Target, an ArsR family transcriptional regulator from Hyphomonadaceae: MNDEIASSAFAALGHPNRIRVLRMLVRAGPDGLTVTSLRERLGVPATTFAHHLKALAEAKLVIQDKRGRELYSTANYPLIRDLASFLMVECCVDSACPPQIMETEKNLS
Starting design, a nanobody (VHH): QVQLQESGGGLVQAGGSLRLSCAVSGITDSKSPNYWYRQAPGKQRELVAIIMWYGSLYYADSAKGRFTISRDNTKNTVYLQMDNLKPEDTAVYYCNAVDNSIRYWGQGTQVTVSS

Predicted complex (target, then binder):
């Protein structure tokens, strides 16, 4: 993971609806959700939803899997895990770190 | 078009080793992760290992410490080295790739581990 990969992914999350979509997919687990189910849950116009989903897919946060006639979206869990870890790696190495921050970094690894 | 061809499966005794290969062609996205899945008779397909395009590796608990995923970019081939094999590792093993955010599956290779 490097700064350019992380920056691109975080920029795609710079919108409330894109965060909501990604969180819905994270909660759905590895089977994911259909595009139709995601759009209905988000409750925005179809063109707006399509733009948000495309932005997430281009940032590699969402992977799409064709199952019969249906297109499913799933969260890219390894990327999401690596992004969270990337932010917390070397927590407070230049100073003393509070114990609570150290506990959080340990749980993310 | 994306094509995936697994090979290297077969019959092996418990404690033995196998190396699976997956020849990958037609990928146009340089940011393409690769996966190994397996499916035992009567069970759901389960994740075994992932290699991200930036080098990070991930293993299911059942594979950790025994299996190694790797990729040879000059041969466009993904490998799964399986050591200390157990009868419960018996399954059809599938490789898979993601190209332009779309997941593609291979046809699978049978691995059978006898006691």
């Amino acid at each position: 993971m490097n700064d350019e990969i992380a920056s691109s992914a975080f920029a795609a999350l710079g919108h409330p609806n894109r965060i909501r979509v990604l969180r819905m997919l994270v909660r759905a687990g590895p089977d994911g959700l259909t595009v139709t189910s995601l759009r209905e849950r988000l409750g925005v116009p179809a063109t707006t939803f399509a733009h948000h989903l495309k932005a997430l897919a281009e940032a590699k946060l969402v992977i799409q899997d064709k199952r019969g006639r249906e297109l499913y979206s799933t969260a890219n869990y390894p990327l999401i895990r690596d992004l969270a870890s990337f932010l917390m790696v070397e927590c407070c190495v230049d100073s003393a770190c509070p114990p609570q921050i150290m506990e959080t970094e340990k749980n993310l690894s | 078009q994306v094509q995936l061809q697994e090979s290297g499966g077969g019959l092996v005794q418990a404690g033995g080793s196998l190396r699976l290969s997956c020849a990958v062609s037609g990928i146009t996205d340089s940011k393409s992760p690769n996966y190994w899945y397996r499916q035992a008779p009567g069970k759901q397909r389960e994740l075994v290992a992932i290699i991200m395009w930036y080098g990070s590796l991930y293993y299911a608990d059942s594979a950790k410490g025994r299996f190694t995923i790797s990729r040879d970019n000059t041969k466009n081939t993904v490998y799964l080295q399986m050591d200390n094999l157990k009868p419960e590792d018996t399954a059809v093993y599938y490789c898979n790739a993601v190209d332009n955010s779309i997941r593609y599956w291979g046809q699978g290779t049978q691995v059978t581990v006898s006691s």

Every structure and every verdict on binding here comes out of computation; none of it has been measured at the bench. Residues are numbered sequentially along each chain.

## Trial 1: Y58→F

What happens when the starting design, the first incumbent, takes the mutation Y58→F in CDR2, which removes a hydroxyl and keeps the aromatic ring?

Prediction: The mutation is tolerated, with the mutant ranking about level with the incumbent, which stays in place. In the incumbent, the binder's Y58 packs against the target's P78 and D82 and hydrogen-bonds to D82. F58 has no hydroxyl to make that bond, and it rests on the target's R81 instead. The new aromatic contact may make up for the lost polar one.

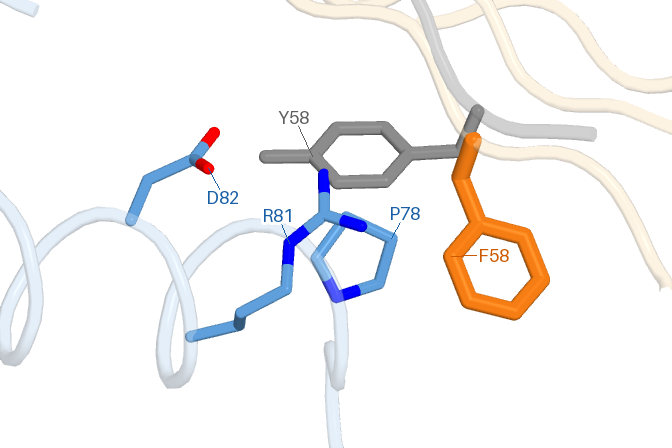
Close-up of Y58→F, with the old side chain in gray, the new one in orange and the target's P78, R81 and D82 in blue. These views use one predicted model apiece and draw its polar contacts as dashes; the description keeps to bonds found in a majority of the models.

## Trial 2: S101→R

The incumbent is still the starting design. How does it respond to S101→R in CDR3, a small polar residue exchanged for a long, positively charged one?

Prediction: This mutation is strongly disfavored by the calculation, so S101 stays. The serine's side chain hydrogen-bonds to the backbone of the target's A57 and packs against that residue, while its own backbone pairs with the backbone of Q64. The model does not place R101 with confidence, so its contacts cannot be read. A likely reason for the drop is size: arginine is far bulkier than the serine that sits against A57.

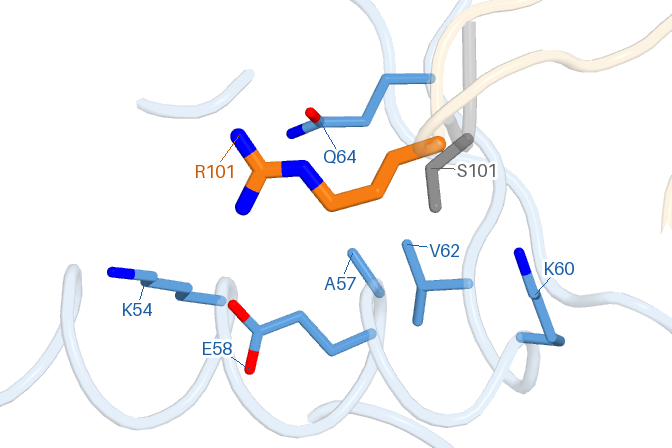
Close-up of S101→R with the target's K54, A57, E58, K60, V62 and Q64.

## Trial 3: Y54→F

Y54 lies in CDR2 of the unchanged incumbent. What does Y54→F do, again trading tyrosine for phenylalanine?

Prediction: The mutant is a far poorer predicted binder, and the incumbent keeps Y54. That tyrosine packs against the target's M1, I5, L79 and D82 and also hydrogen-bonds to D82. No reliable position emerges for F54. Since the hydroxyl is all that the mutation removes, the loss of its bond to D82 is the probable cause.

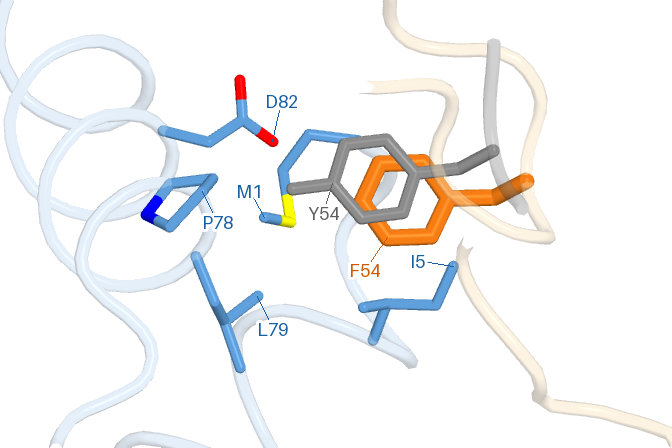
Close-up of Y54→F with the target's M1, I5, P78, L79 and D82.

## Trial 4: S56→I

Still on the starting design, what is the effect of S56→I in CDR2, where a small polar side chain becomes a larger, greasy one?

Prediction: The calculation disfavors it by a plain margin, and S56 is kept. The serine's one listed contact is a hydrogen bond to the target's D82. I56 is not confidently placed, but an isoleucine side chain cannot hydrogen-bond at all, which probably leaves the acidic D82 less well satisfied.

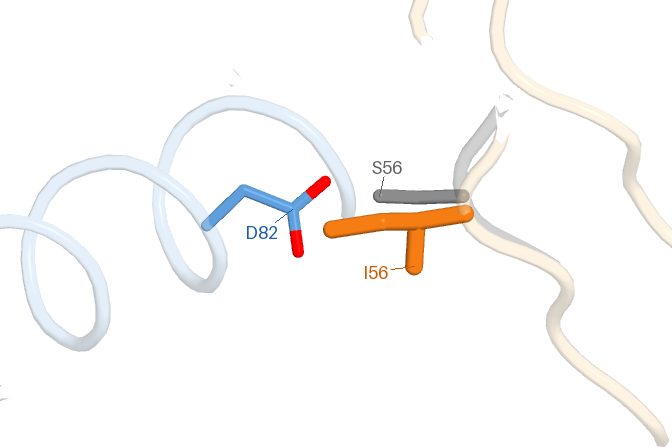
Close-up of S56→I with the target's D82.

## Trial 5: V98→L

Is there room for a slightly larger hydrophobic residue in CDR3 of the same incumbent, through V98→L?

Prediction: The mutant is a poorer predicted binder, clearly though not drastically, so V98 remains. Valine packs against the target's I63. The pose of L98 is uncertain, so the contacts do not show what went wrong. The chemistry is still hydrophobic, which makes the extra size the likelier problem.

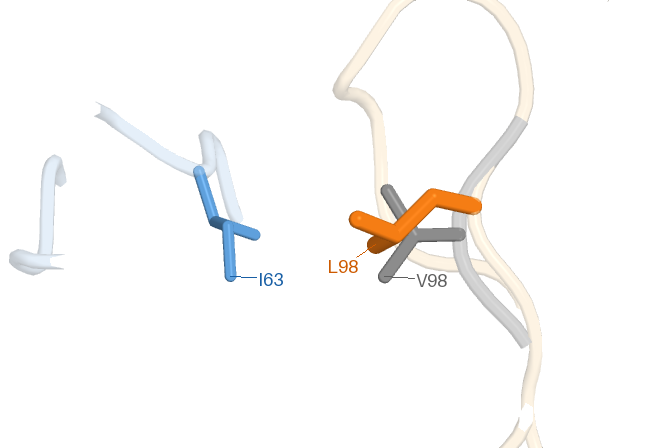
Close-up of V98→L with the target's I63.

## Trial 6: I102→L

What does the starting design gain or lose from I102→L in CDR3, a swap between two hydrophobic residues of equal size but different branching?

Prediction: The mutation is advantageous, and the mutant becomes the new incumbent, carrying L102. In the old incumbent, I102 only grazes the target's Q64; L102 packs firmly against it. The differently branched side chain seems to reach this target residue better.

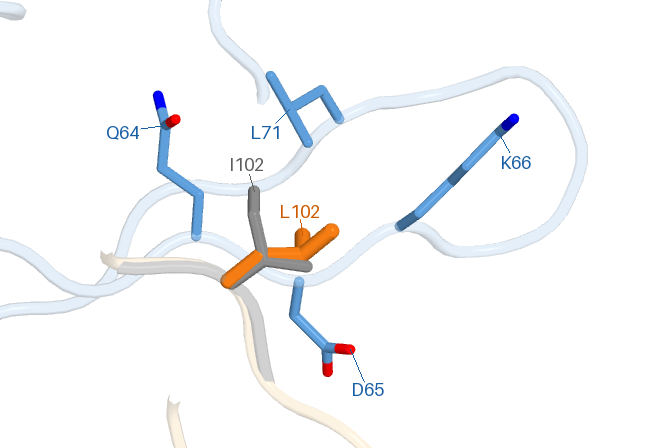
Close-up of I102→L with the target's Q64, D65, K66 and L71.

## Trial 7: L102→M

The incumbent now has L102. Does L102→M, which puts a longer and more flexible side chain at the same CDR3 position, change the picture?

Prediction: Hardly at all; the mutation is tolerated, and the incumbent keeps L102. M102 holds the contact with the target's Q64 and adds one with L71. Elsewhere, the binder's Y58 loses its packing on R81 and D82. The gain and the losses may roughly cancel.

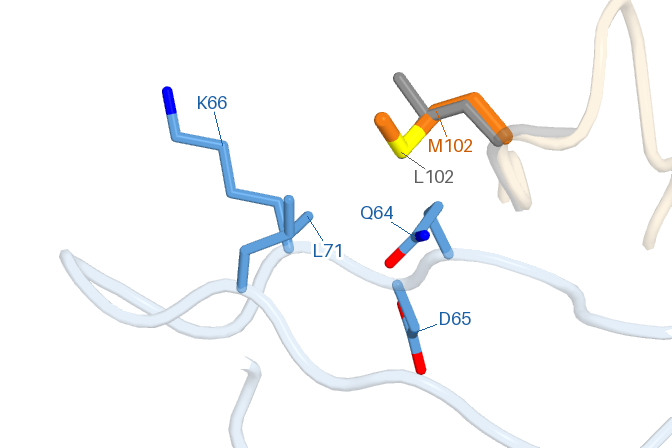
Close-up of L102→M with the target's Q64, D65, K66 and L71.

## Trial 8: M52→R + R103→L

Two mutations go into the L102 incumbent together: M52→R in CDR2 and R103→L in CDR3. One adds a positive charge and the other removes one. How does the pair fare?

Prediction: The double mutant is a much poorer predicted binder, and neither mutation is carried forward. In the incumbent, M52 packs against the target's P78 and L79. R103 packs against I63 and D65, and its backbone pairs with that of Q64. Neither new side chain is placed with confidence. R103→L does take a positive charge away from the acidic D65, but the blame cannot be divided between two mutations made at once.

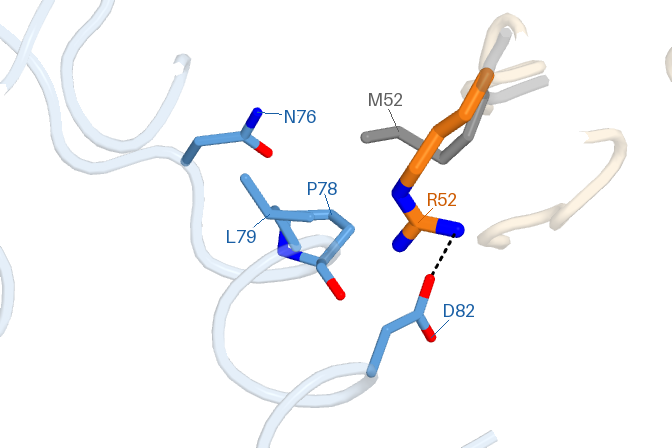
Close-up of M52→R with the target's N76, P78, L79 and D82.

## Trial 9: M52→T

What if M52 alone is changed in the same incumbent, by M52→T, to a shorter and more polar side chain?

Prediction: The mutation is tolerated, leaving the ranking about where it was, and the incumbent retains M52. Methionine's packing on the target's P78 and L79 shrinks to a light touch on P78. That packing therefore seems to contribute little to the predicted binding. It also suggests that losing methionine is not, by itself, what sank the preceding double mutant.

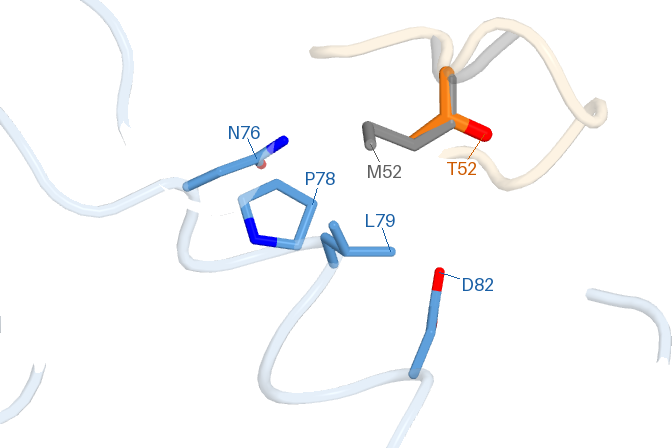
Close-up of M52→T with the target's N76, P78, L79 and D82.

## Trial 10: P33→M

In CDR1 of the L102 incumbent, P33→M replaces a compact, rigid residue with a long, flexible hydrophobic one. What follows?

Prediction: The calculation favors the mutant, which becomes the incumbent with M33 and L102. P33 has no steady contact with the target, whereas M33 packs against I63. Also, the binder's W53 gains packing on L79, while Y58 loses its packing on D82. The likeliest reason for the improvement is the new hydrophobic contact with I63.

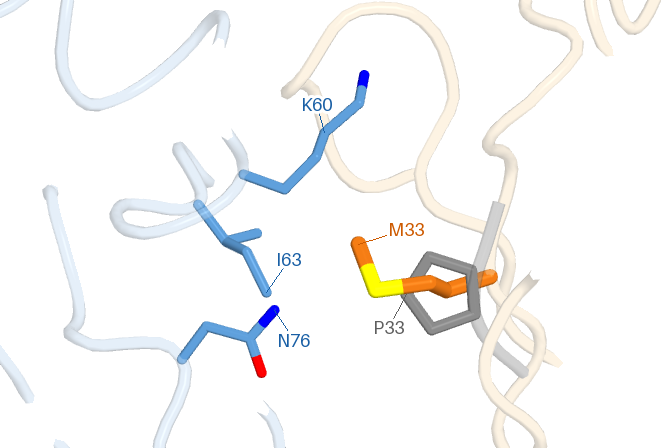
Close-up of P33→M with the target's K60, I63 and N76.

## Trial 11: Y58→F + N100→H

Y58→F returns on the M33 and L102 incumbent, this time alongside N100→H in CDR3. Does the pair shift the ranking?

Prediction: It is neutral, and the incumbent keeps both Y58 and N100. Here Y58 only brushes the target's R81, while F58 packs against P78. H100 touches K60 as faintly as N100 did. With so little altered at position 100, a level result is unsurprising, though the pair cannot show what each mutation does alone.

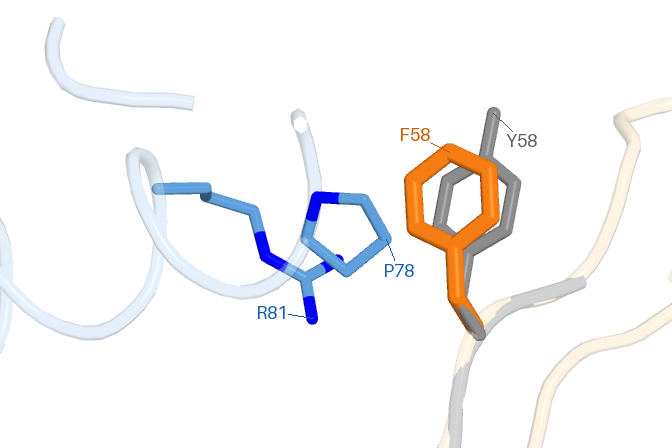
Close-up of Y58→F with the target's P78 and R81.

## Trial 12: M33→V

Can a shorter, branched hydrophobic residue stand in at position 33 of the incumbent, through M33→V in CDR1?

Prediction: The mutation is severely damaging, and M33 stays. V33 has no steady contact with the target, so the packing on I63 disappears, probably because valine is too short to reach. The binder's M52 also loses its packing on P78. These losses fit the direction of the result, but may not account for its full size.

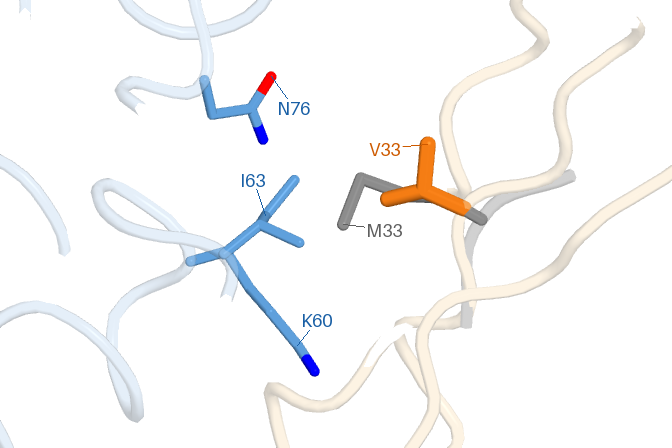
Close-up of M33→V with the target's K60, I63 and N76.

## Trial 13: Y58→F

How does Y58→F do by itself on the incumbent with M33 and L102?

Prediction: The mutant ranks about level, so the mutation is tolerated and Y58 is retained. F58 packs against the target's P78 and R81, where Y58 merely brushed R81. The added contact is visible in the model, yet it brings no clear predicted gain on its own.

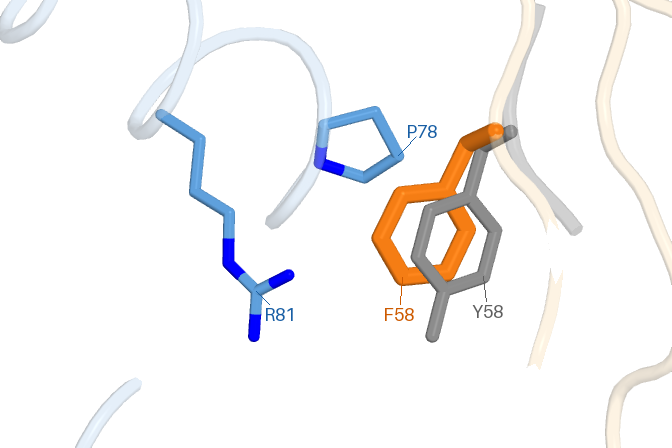
Close-up of Y58→F with the target's P78 and R81.

## Trial 14: Y35→E

At the end of CDR1, Y35→E swaps a large aromatic residue for a negatively charged one. What does this do to the same incumbent?

Prediction: The ranking barely moves; the mutation is tolerated, and the incumbent keeps Y35. The tyrosine only skims the target's I63, and E35 has no steady contact, so little is lost directly. Elsewhere, the binder's R103 gains a hydrogen bond to T74, which does not lift the mutant above the incumbent.

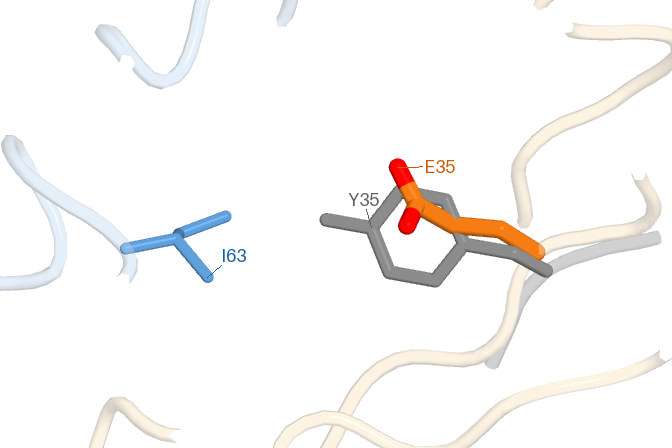
Close-up of Y35→E with the target's I63.

## Trial 15: Y35→E + Y58→F

What if Y35→E in CDR1 and Y58→F in CDR2 enter the incumbent together?

Prediction: The double mutant is a better predicted binder and becomes the incumbent, with M33, E35, F58 and L102. F58 packs against the target's Y77, P78 and R81, and R103 again hydrogen-bonds to T74. Each mutation alone was neutral on this same background, so the gain belongs to the pair. The wider packing of F58, including Y77, may be part of it, but the contacts do not show why the two work better together.

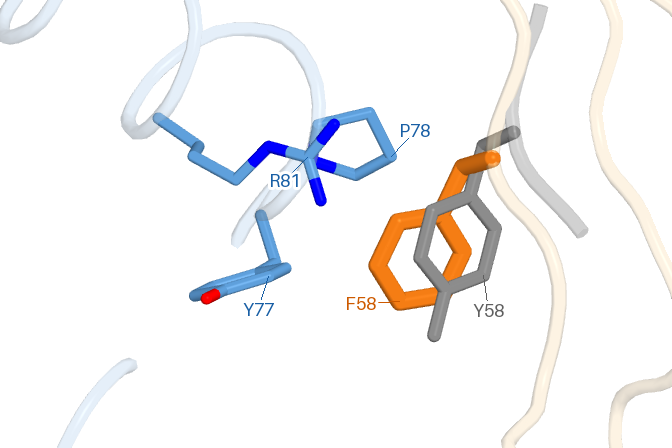
Close-up of Y58→F with the target's Y77, P78 and R81.

## Trial 16: Y54→W

On the incumbent with all four changes, what does Y54→W in CDR2 do, putting a larger aromatic residue in place of tyrosine?

Prediction: The mutant is a far poorer predicted binder, and Y54 is kept. W54 still packs against the target's M1, I5 and L79, but the packing and hydrogen bond to D82 are gone. Other binder contacts vanish too: K31 with K60, and both M52 and W53 with L79. As with Y54→F, the loss of the bond to D82 is a likely cause, since aromatic packing alone does not rescue the mutant.

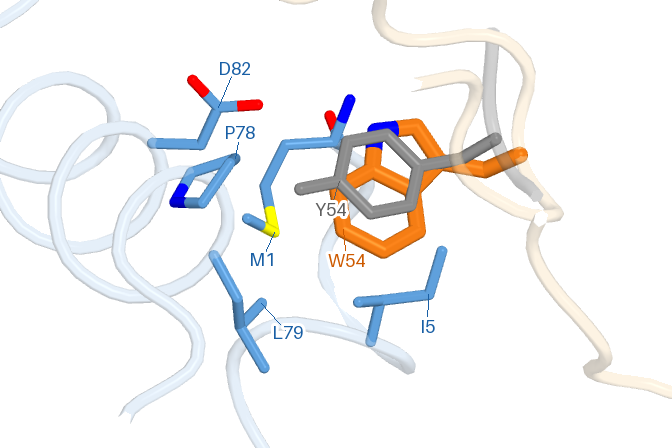
Close-up of Y54→W with the target's M1, I5, P78, L79 and D82.

## The best design

The best predicted design is the double mutant from trial 15. It differs from the start by P33→M, Y35→E, Y58→F and I102→L, and it ranks far better than the start by calculation. Its modelled interface carries only moderate confidence.

Final design: QVQLQESGGGLVQAGGSLRLSCAVSGITDSKSMNEWYRQAPGKQRELVAIIMWYGSLFYADSAKGRFTISRDNTKNTVYLQMDNLKPEDTAVYYCNAVDNSLRYWGQGTQVTVSS

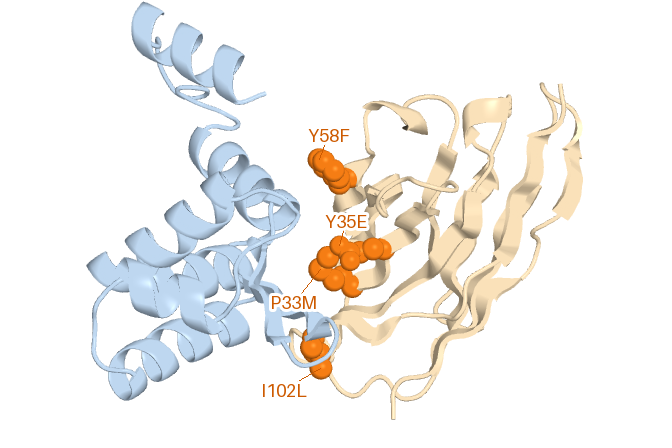
The whole final complex, with the target in pale blue, the binder in pale orange and the side chains that differ from the start as orange spheres.

## What this target wants from a binder

The predictions favor a CDR2 that answers the target's acidic D82 with hydrogen bonds. Position 54 wants tyrosine, which combines an aromatic ring with a hydroxyl; phenylalanine and tryptophan both fare far worse. Position 56 favors small, polar serine over isoleucine. Position 58 accepts tyrosine or phenylalanine, and phenylalanine is part of a predicted gain only when paired with E35. Position 52 tolerates threonine; arginine there was tried only together with R103→L, so its own effect is unknown.

Around the target's I63, the predictions favor hydrophobic side chains of the right length: methionine at 33, ahead of proline and valine, and valine at 98, ahead of leucine. At 102, leucine does better than isoleucine, and methionine about matches it. Position 101, against A57, favors small serine and should not be given a bulky, charged arginine.

Some modelled contacts remain untested, including the salt bridge from the binder's D29 to the target's K60. R103, which meets I63, Q64, D65 and T74, was changed only as part of a failed pair, so keeping it is the cautious choice rather than a demonstrated need.